# Shaping a minibinder against a DUF3717 protein

Target, a DUF3717 domain-containing protein from Pseudomonadota: GGLTRQQIHVTDLEAAINWWRERRPSPDNISAAPEVRALAEPYALLALSRATLLDVTTLKPLALDAWLAWYATLPDSPCIAI

Starting binder, 69 residues: SKEEEEEENDAVITEILKTVYRPARKQGISKEEIKKILIKVLYRFRGPLSEEEAEEFIENIIKKAEEEQ

Predicted structure:
Amino acid sequence: GGLTRQQIHVTDLEAAINWWRERRPSPDNISAAPEVRALAEPYALLALSRATLLDVTTLKPLALDAWLAWYATLPDSPCIAI
Amino acid sequence: SKEEEEEENDAVITEILKTVYRPARKQGISKEEIKKILIKVLYRFRGPLSEEEAEEFIENIIKKAEEEQ
């Protein structure tokens, strides 16, 4: 699943969240990394609105950086191609 | 400390979930439906919680959101 016109699909957002959780695991198994917490707000908004797409421009700076870091790991990422 | 970090993490999560609760209510989504959804969201961002603990966490968030509105 790629990005189309700066939209994020909820399943890609879930993958990004999971990736950050594995990358920065909590030593107490309770706390979430700052990147995980930053993605919590847009994920909660999608879940409550029952939407499947999120406009990337609505992401706050830390959330955008966290998402872009995960997105850059994808094999056909536009950031890599351009 | 771990205890202070845990409290700060819970406070941040609480504020986030309060801010998403309010517009969902304005859209007409029932309190019970929102609760079920937020419990699922909570499990992604908070360490392991029993079903009772998760329910209590979300109920407290909803109570705070309603008191501040």

The site centres on a target helix bearing A40, Y43, A44, A47 and L48, a largely nonpolar surface that two binder helices cover. Around it lie the target's charged E14, R37 and R50, and a loop running from N29 to A32. All structures and outcomes here are computed, and none has been checked by experiment.

Each step alters the working design, meaning the best one so far, and its changes are discarded unless they improve on it.

## The target's loop and central helix

Q: What does N9L do in the loop before the binder's first helix?

A: It is predicted to be damaging. Binder N9 rests on target S31 and hydrogen-bonds to R37 and the A32 backbone. Leucine's side chain cannot form such bonds, which may be why the variant has no reliable placement.

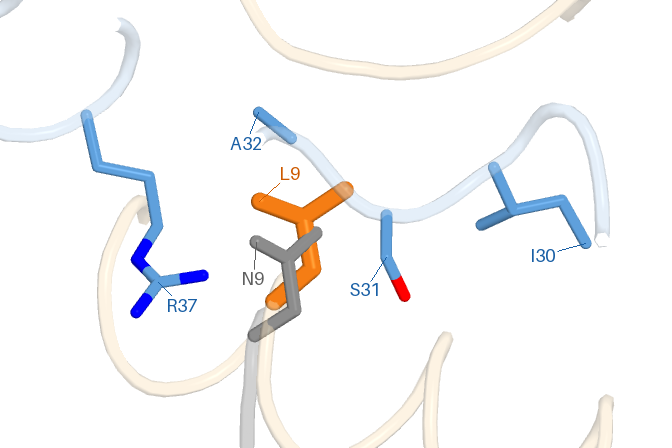
N9L near target S31, A32 and R37, with the old side chain gray, the new one orange and target residues blue. Dashes in these pictures mark polar contacts in a single prediction; only those that persist from model to model count as bonds in the text.

Q: How does V41M fare in the second helix?

A: It comes out far behind in the prediction. Binder V41 sits against target Y43 and A44, whereas the methionine variant has no convincing fit. The longer side chain probably lacks room.

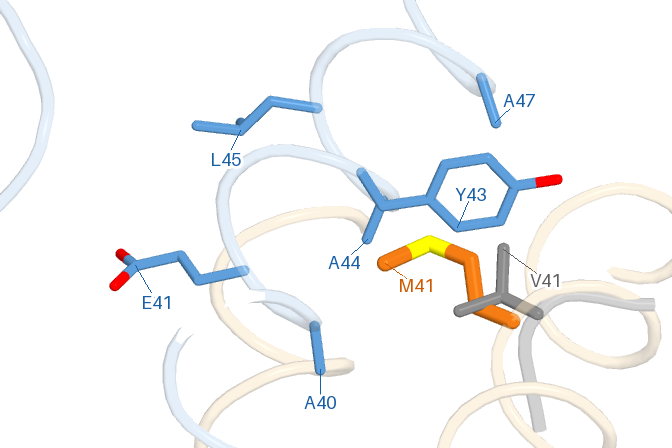
V41M beside target A40, Y43, A44 and A47.

Q: What follows from A24R in the first helix?

A: The variant is inferior by the score. Binder A24 touches target L48, and with arginine the binding mode becomes uncertain. A long, charged side chain seems a poor partner for that leucine.

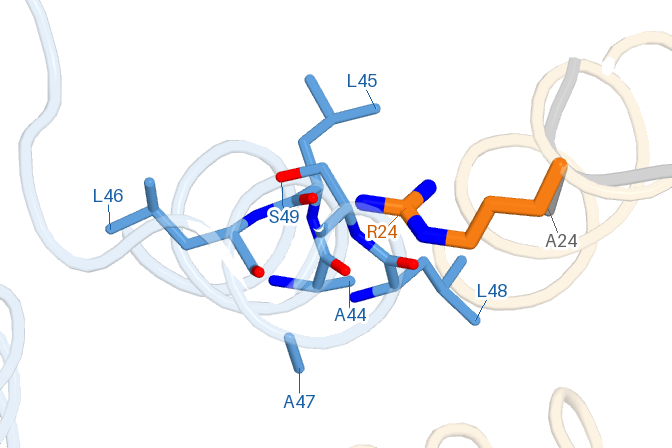
A24R with target residues A44 through S49.

Q: What happens with N9M/V20Y/L38W/V41I, spanning the binder's loop and both helices?

A: The set comes out behind. Beforehand, binder V20 meets target A44, L45 and L48, binder L38 meets target L48, and N9 and V41 make the contacts described above. Afterwards no dependable complex emerges. Crowding or lost hydrogen bonds could be responsible, but no single change can be blamed.

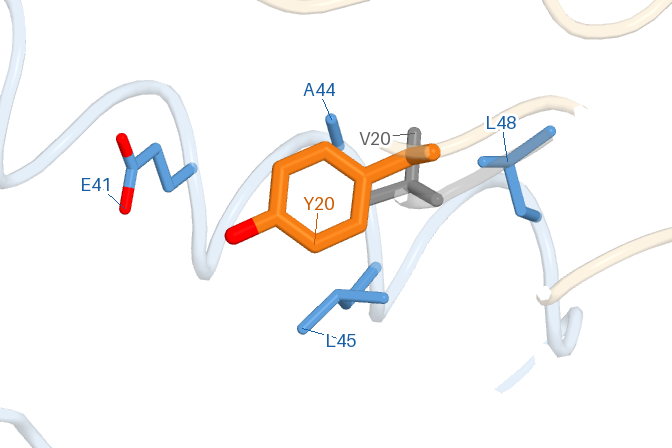
V20Y among target E41, A44, L45 and L48.

## The second helix and its surroundings

Q: How does N9L/R44V/F45L/P48F fare, with most changes around the end of the second helix?

A: It is predicted to be advantageous and becomes the working design. Binder V44 gives up arginine's salt bridge to target E14 and hydrogen bonds to N18 and Y43. It lies against target E14, I17 and Y43, and its backbone still bonds to R21. Binder L45 keeps only target I17 and A40 from phenylalanine's broader patch.

The binder shifts, and its E6 and G47 leave target I30. Binder L9 merely grazes target R24, while F48 lacks proline's steady contact with target N29. These losses do not explain the gain, and no change is isolated. N9L, damaging alone, is carried along with the rest.

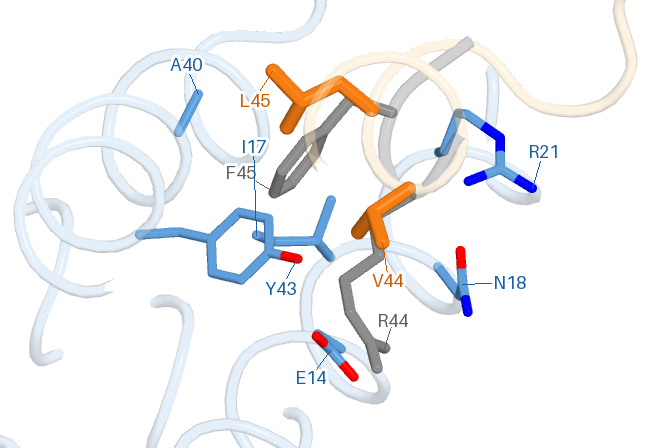
R44V/F45L near target E14, I17, R21, A40 and Y43.

Q: What is the effect of I37L in the second helix?

A: It is far inferior by the score. Binder I37 lies on target A47 and L48, but the leucine variant cannot be placed with confidence. The two residues are equal in size, so the position of the branch probably matters.

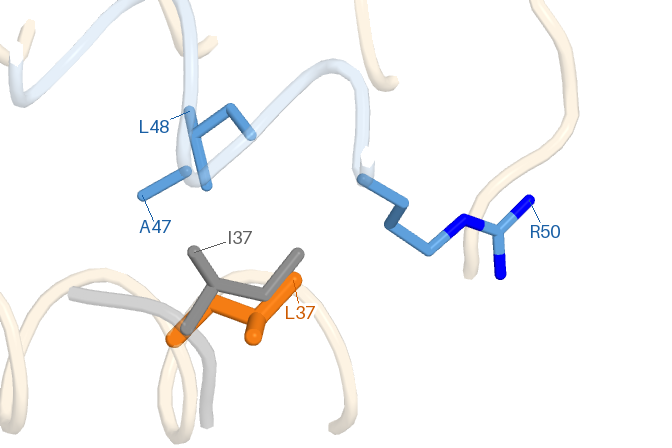
I37L beside target A47, L48 and R50.

Q: And V41I, one turn along?

A: It is predicted to be strongly damaging. Valine's fit against target Y43 and A44 gives way to an uncertain arrangement. Together with V41M, this suggests a space too tight for even one more carbon.

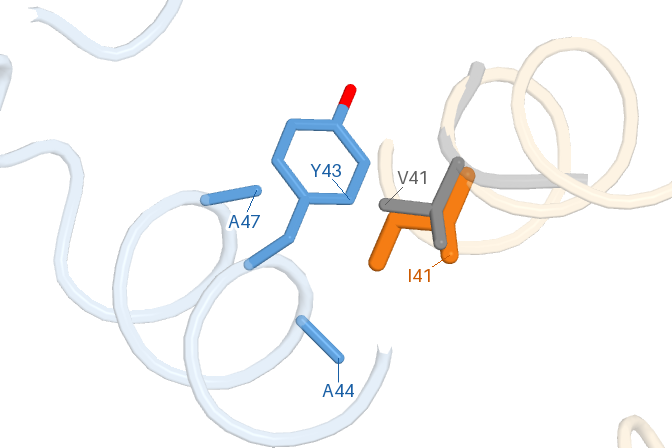
V41I facing target Y43, A44 and A47.

## The first helix and its leading loop

Q: What does E8R do in the binder's leading loop?

A: It comes out behind in the prediction. Binder E8 only brushes target S31 and A32, and arginine finds no lasting partner. The charge reversal may matter, but the contacts offer no clear cause.

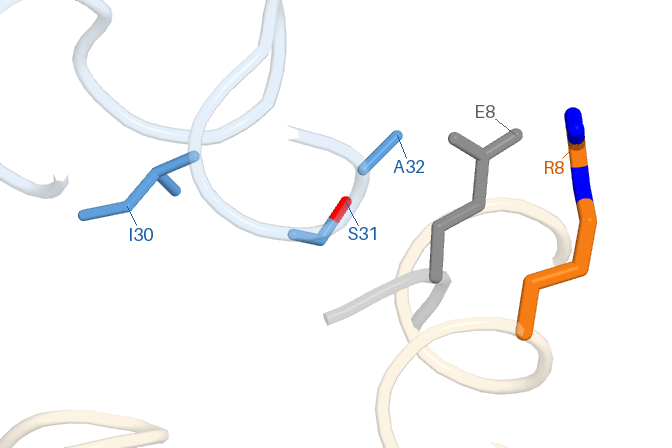
E8R near target I30, S31 and A32.

Q: How does P23E fare within the first helix?

A: It is far superior by the score and joins the working design. Neither residue holds a contact with the target. Elsewhere, binder D10 gains a backbone-to-backbone hydrogen bond with target I30, contact with S31 and a hydrogen bond to the A32 backbone. Proline disrupts helices, so replacing it plausibly helps this helix position the preceding loop.

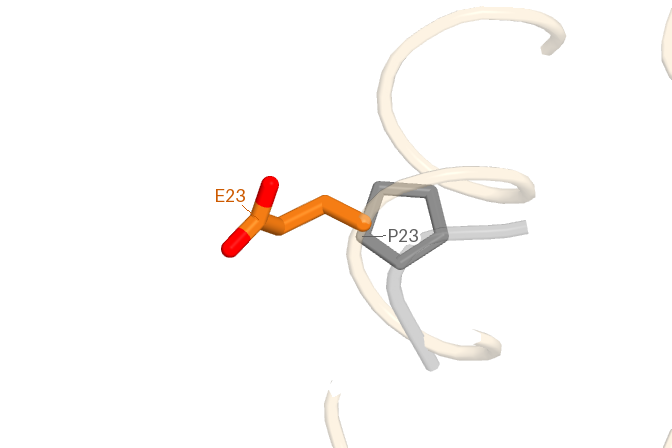
P23E, with no target residue close enough to be drawn.

## Across the binding face

Q: What comes of L45V in the binder's second helix?

A: It is predicted to be tolerated, with no real gain, so leucine stays. Valine keeps target A40 but loses I17. Binder I13 picks up target R37 and binder E23 reaches target L48, while binder V20 loses target L45 and binder I34 leaves target L48. These exchanges may roughly cancel.

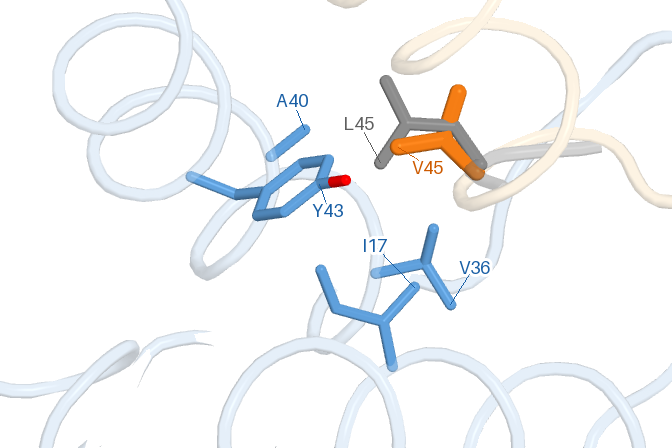
Binder L45V near target I17, V36, A40 and Y43.

Q: What does E8Q do in the leading loop?

A: It comes out about level, and E8 remains. Glutamate now rests on target I30, and glutamine does likewise. This contact apparently needs no negative charge.

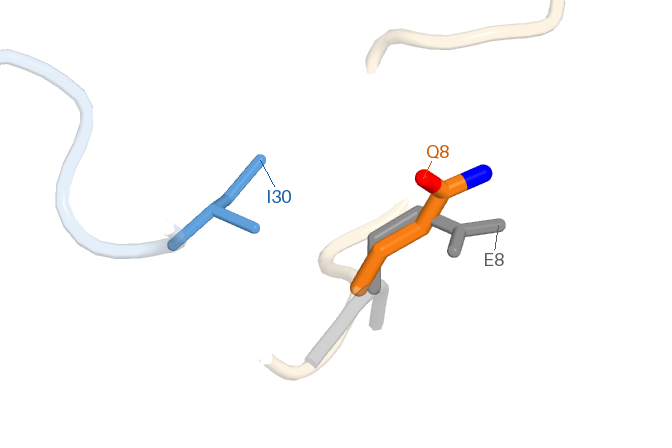
E8Q beside target I30.

Q: How does L38K fare in the second helix?

A: The prediction puts it far behind. Binder L38 helps surround target L48, and with lysine no trustworthy placement is found. Bringing a charge into this nonpolar cluster is probably costly.

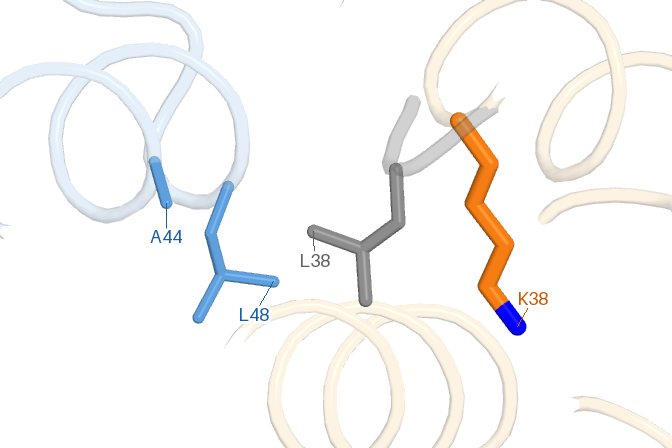
L38K near target A44 and L48.

Q: What is the effect of I13T in the first helix?

A: It is predicted to be very damaging. Binder I13 leans on target A32, while the threonine variant's position is unresolved. A smaller, more polar side chain likely covers that spot less well.

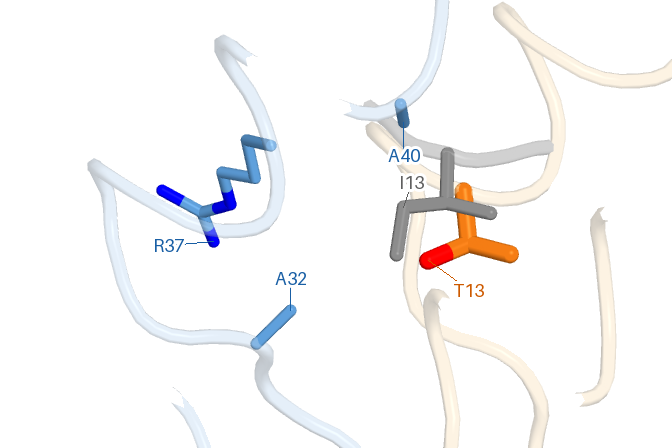
I13T with target A32, R37 and A40.

## The second helix's end and the neighbouring loop

Q: What happens with V44Y in the binder?

A: It is far inferior by the score. Tyrosine keeps valine's contacts with target E14, I17 and Y43 and adds a hydrogen bond to E14, but rests against R21 without the former backbone bond. The binder moves, so that its E6 and L9 meet the target loop while D10 loses its hold there. The bulky ring seems to buy a local bond at the expense of the overall fit.

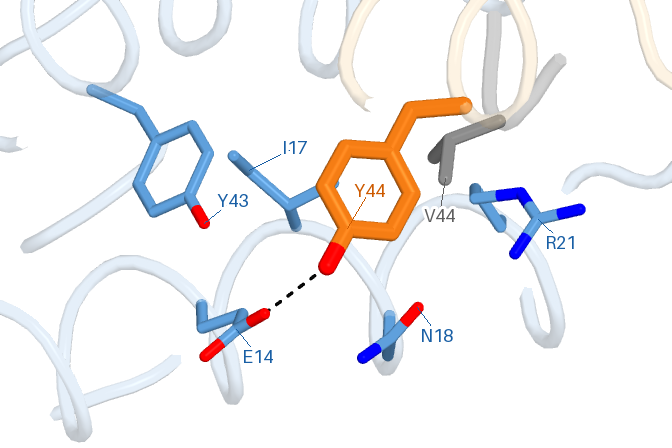
V44Y among target E14, I17, N18, R21 and Y43.

Q: What does F48G do in the loop after the second helix?

A: It comes out far behind. Binder F48 only skims target N29, yet the glycine variant has no well-defined binding mode. So slight a contact hardly explains this, though glycine may loosen the binder's own structure.

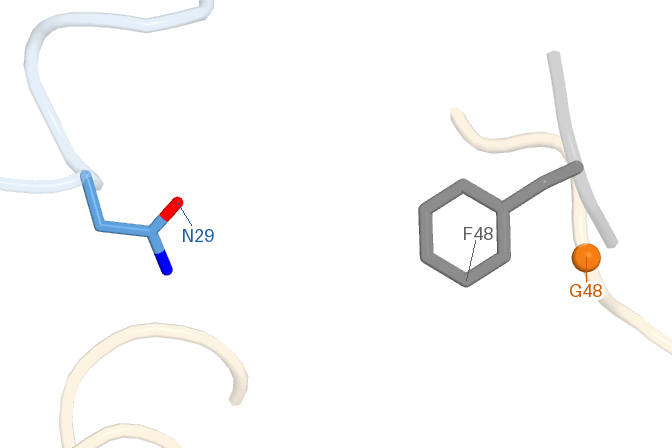
F48G near target N29.

Q: How does R46K fare at the end of the second helix?

A: It comes out ahead in the prediction and enters the working design. Both residues hydrogen-bond to the backbone of target N29, and both are positively charged. The contacts do not reveal why lysine is preferred.

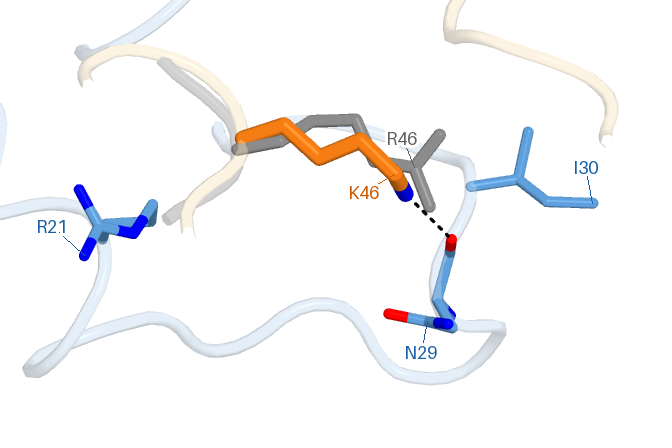
R46K beside target R21, N29 and I30.

## From the target's loop to its central helix

Q: What follows from D10A/V12A/A24I/V41I, spread over the leading loop and both helices?

A: The combination is predicted to be severely damaging. In the working design, binder D10 bonds to the target loop and forms a salt bridge with target R37, which binder V12 also touches. Binder A24 meets target L48, and binder V41 meets target Y43 and A44. The variant has no reliable placement. Losing the aspartate plausibly hurts, but V41I is strongly damaging alone in an earlier step, so the other changes cannot be judged separately.

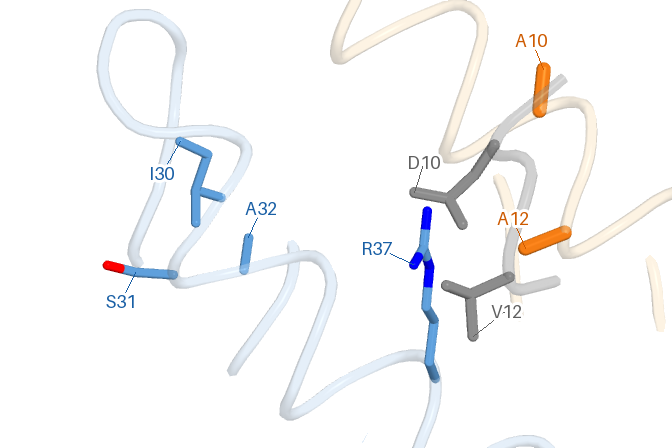
D10A/V12A near target I30, S31, A32 and R37.

## The whole interface

The best design carries N9L/P23E/R44V/F45L/R46K/P48F. It is far superior to the start by the score, and its interface is predicted with confidence.

Final sequence: SKEEEEEELDAVITEILKTVYREARKQGISKEEIKKILIKVLYVLKGFLSEEEAEEFIENIIKKAEEEQ

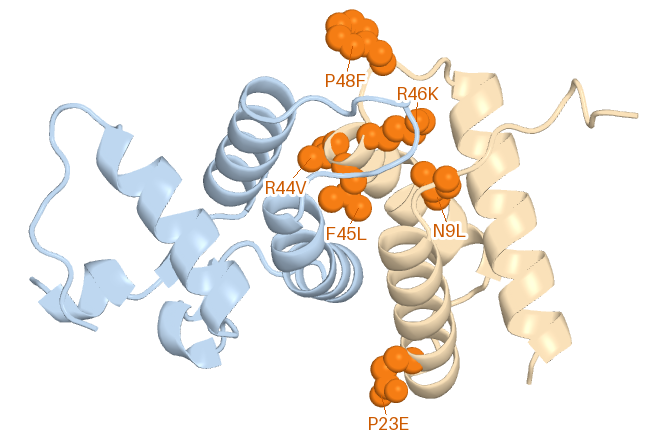
The final complex, with the target pale blue, the binder pale orange and side chains that differ from the start as orange spheres.

The predictions favor a closely fitted nonpolar face, with binder I16, V20, A24, I34, I37, L38 and V41 covering the target helix from A40 to L48. Among the residues tried, they prefer isoleucine at binder positions 13 and 37 and valine at 41. Near target I17, they favor valine over tyrosine at binder position 44 and accept leucine or valine at 45.

Polar contacts frame this face in the model. Binder D10 engages the target loop and R37, binder K46 bonds to the target N29 backbone, and binder E33 and K40 pair with target R50 and E14, respectively. Glutamate or glutamine suits binder position 8, and glutamate is much preferred to proline at 23, even without touching the target.

The predictions argue against positive charge at binder positions 8, 24 and 38, extra bulk at 41, altered branching at 37, a small polar residue at 13 and glycine at 48.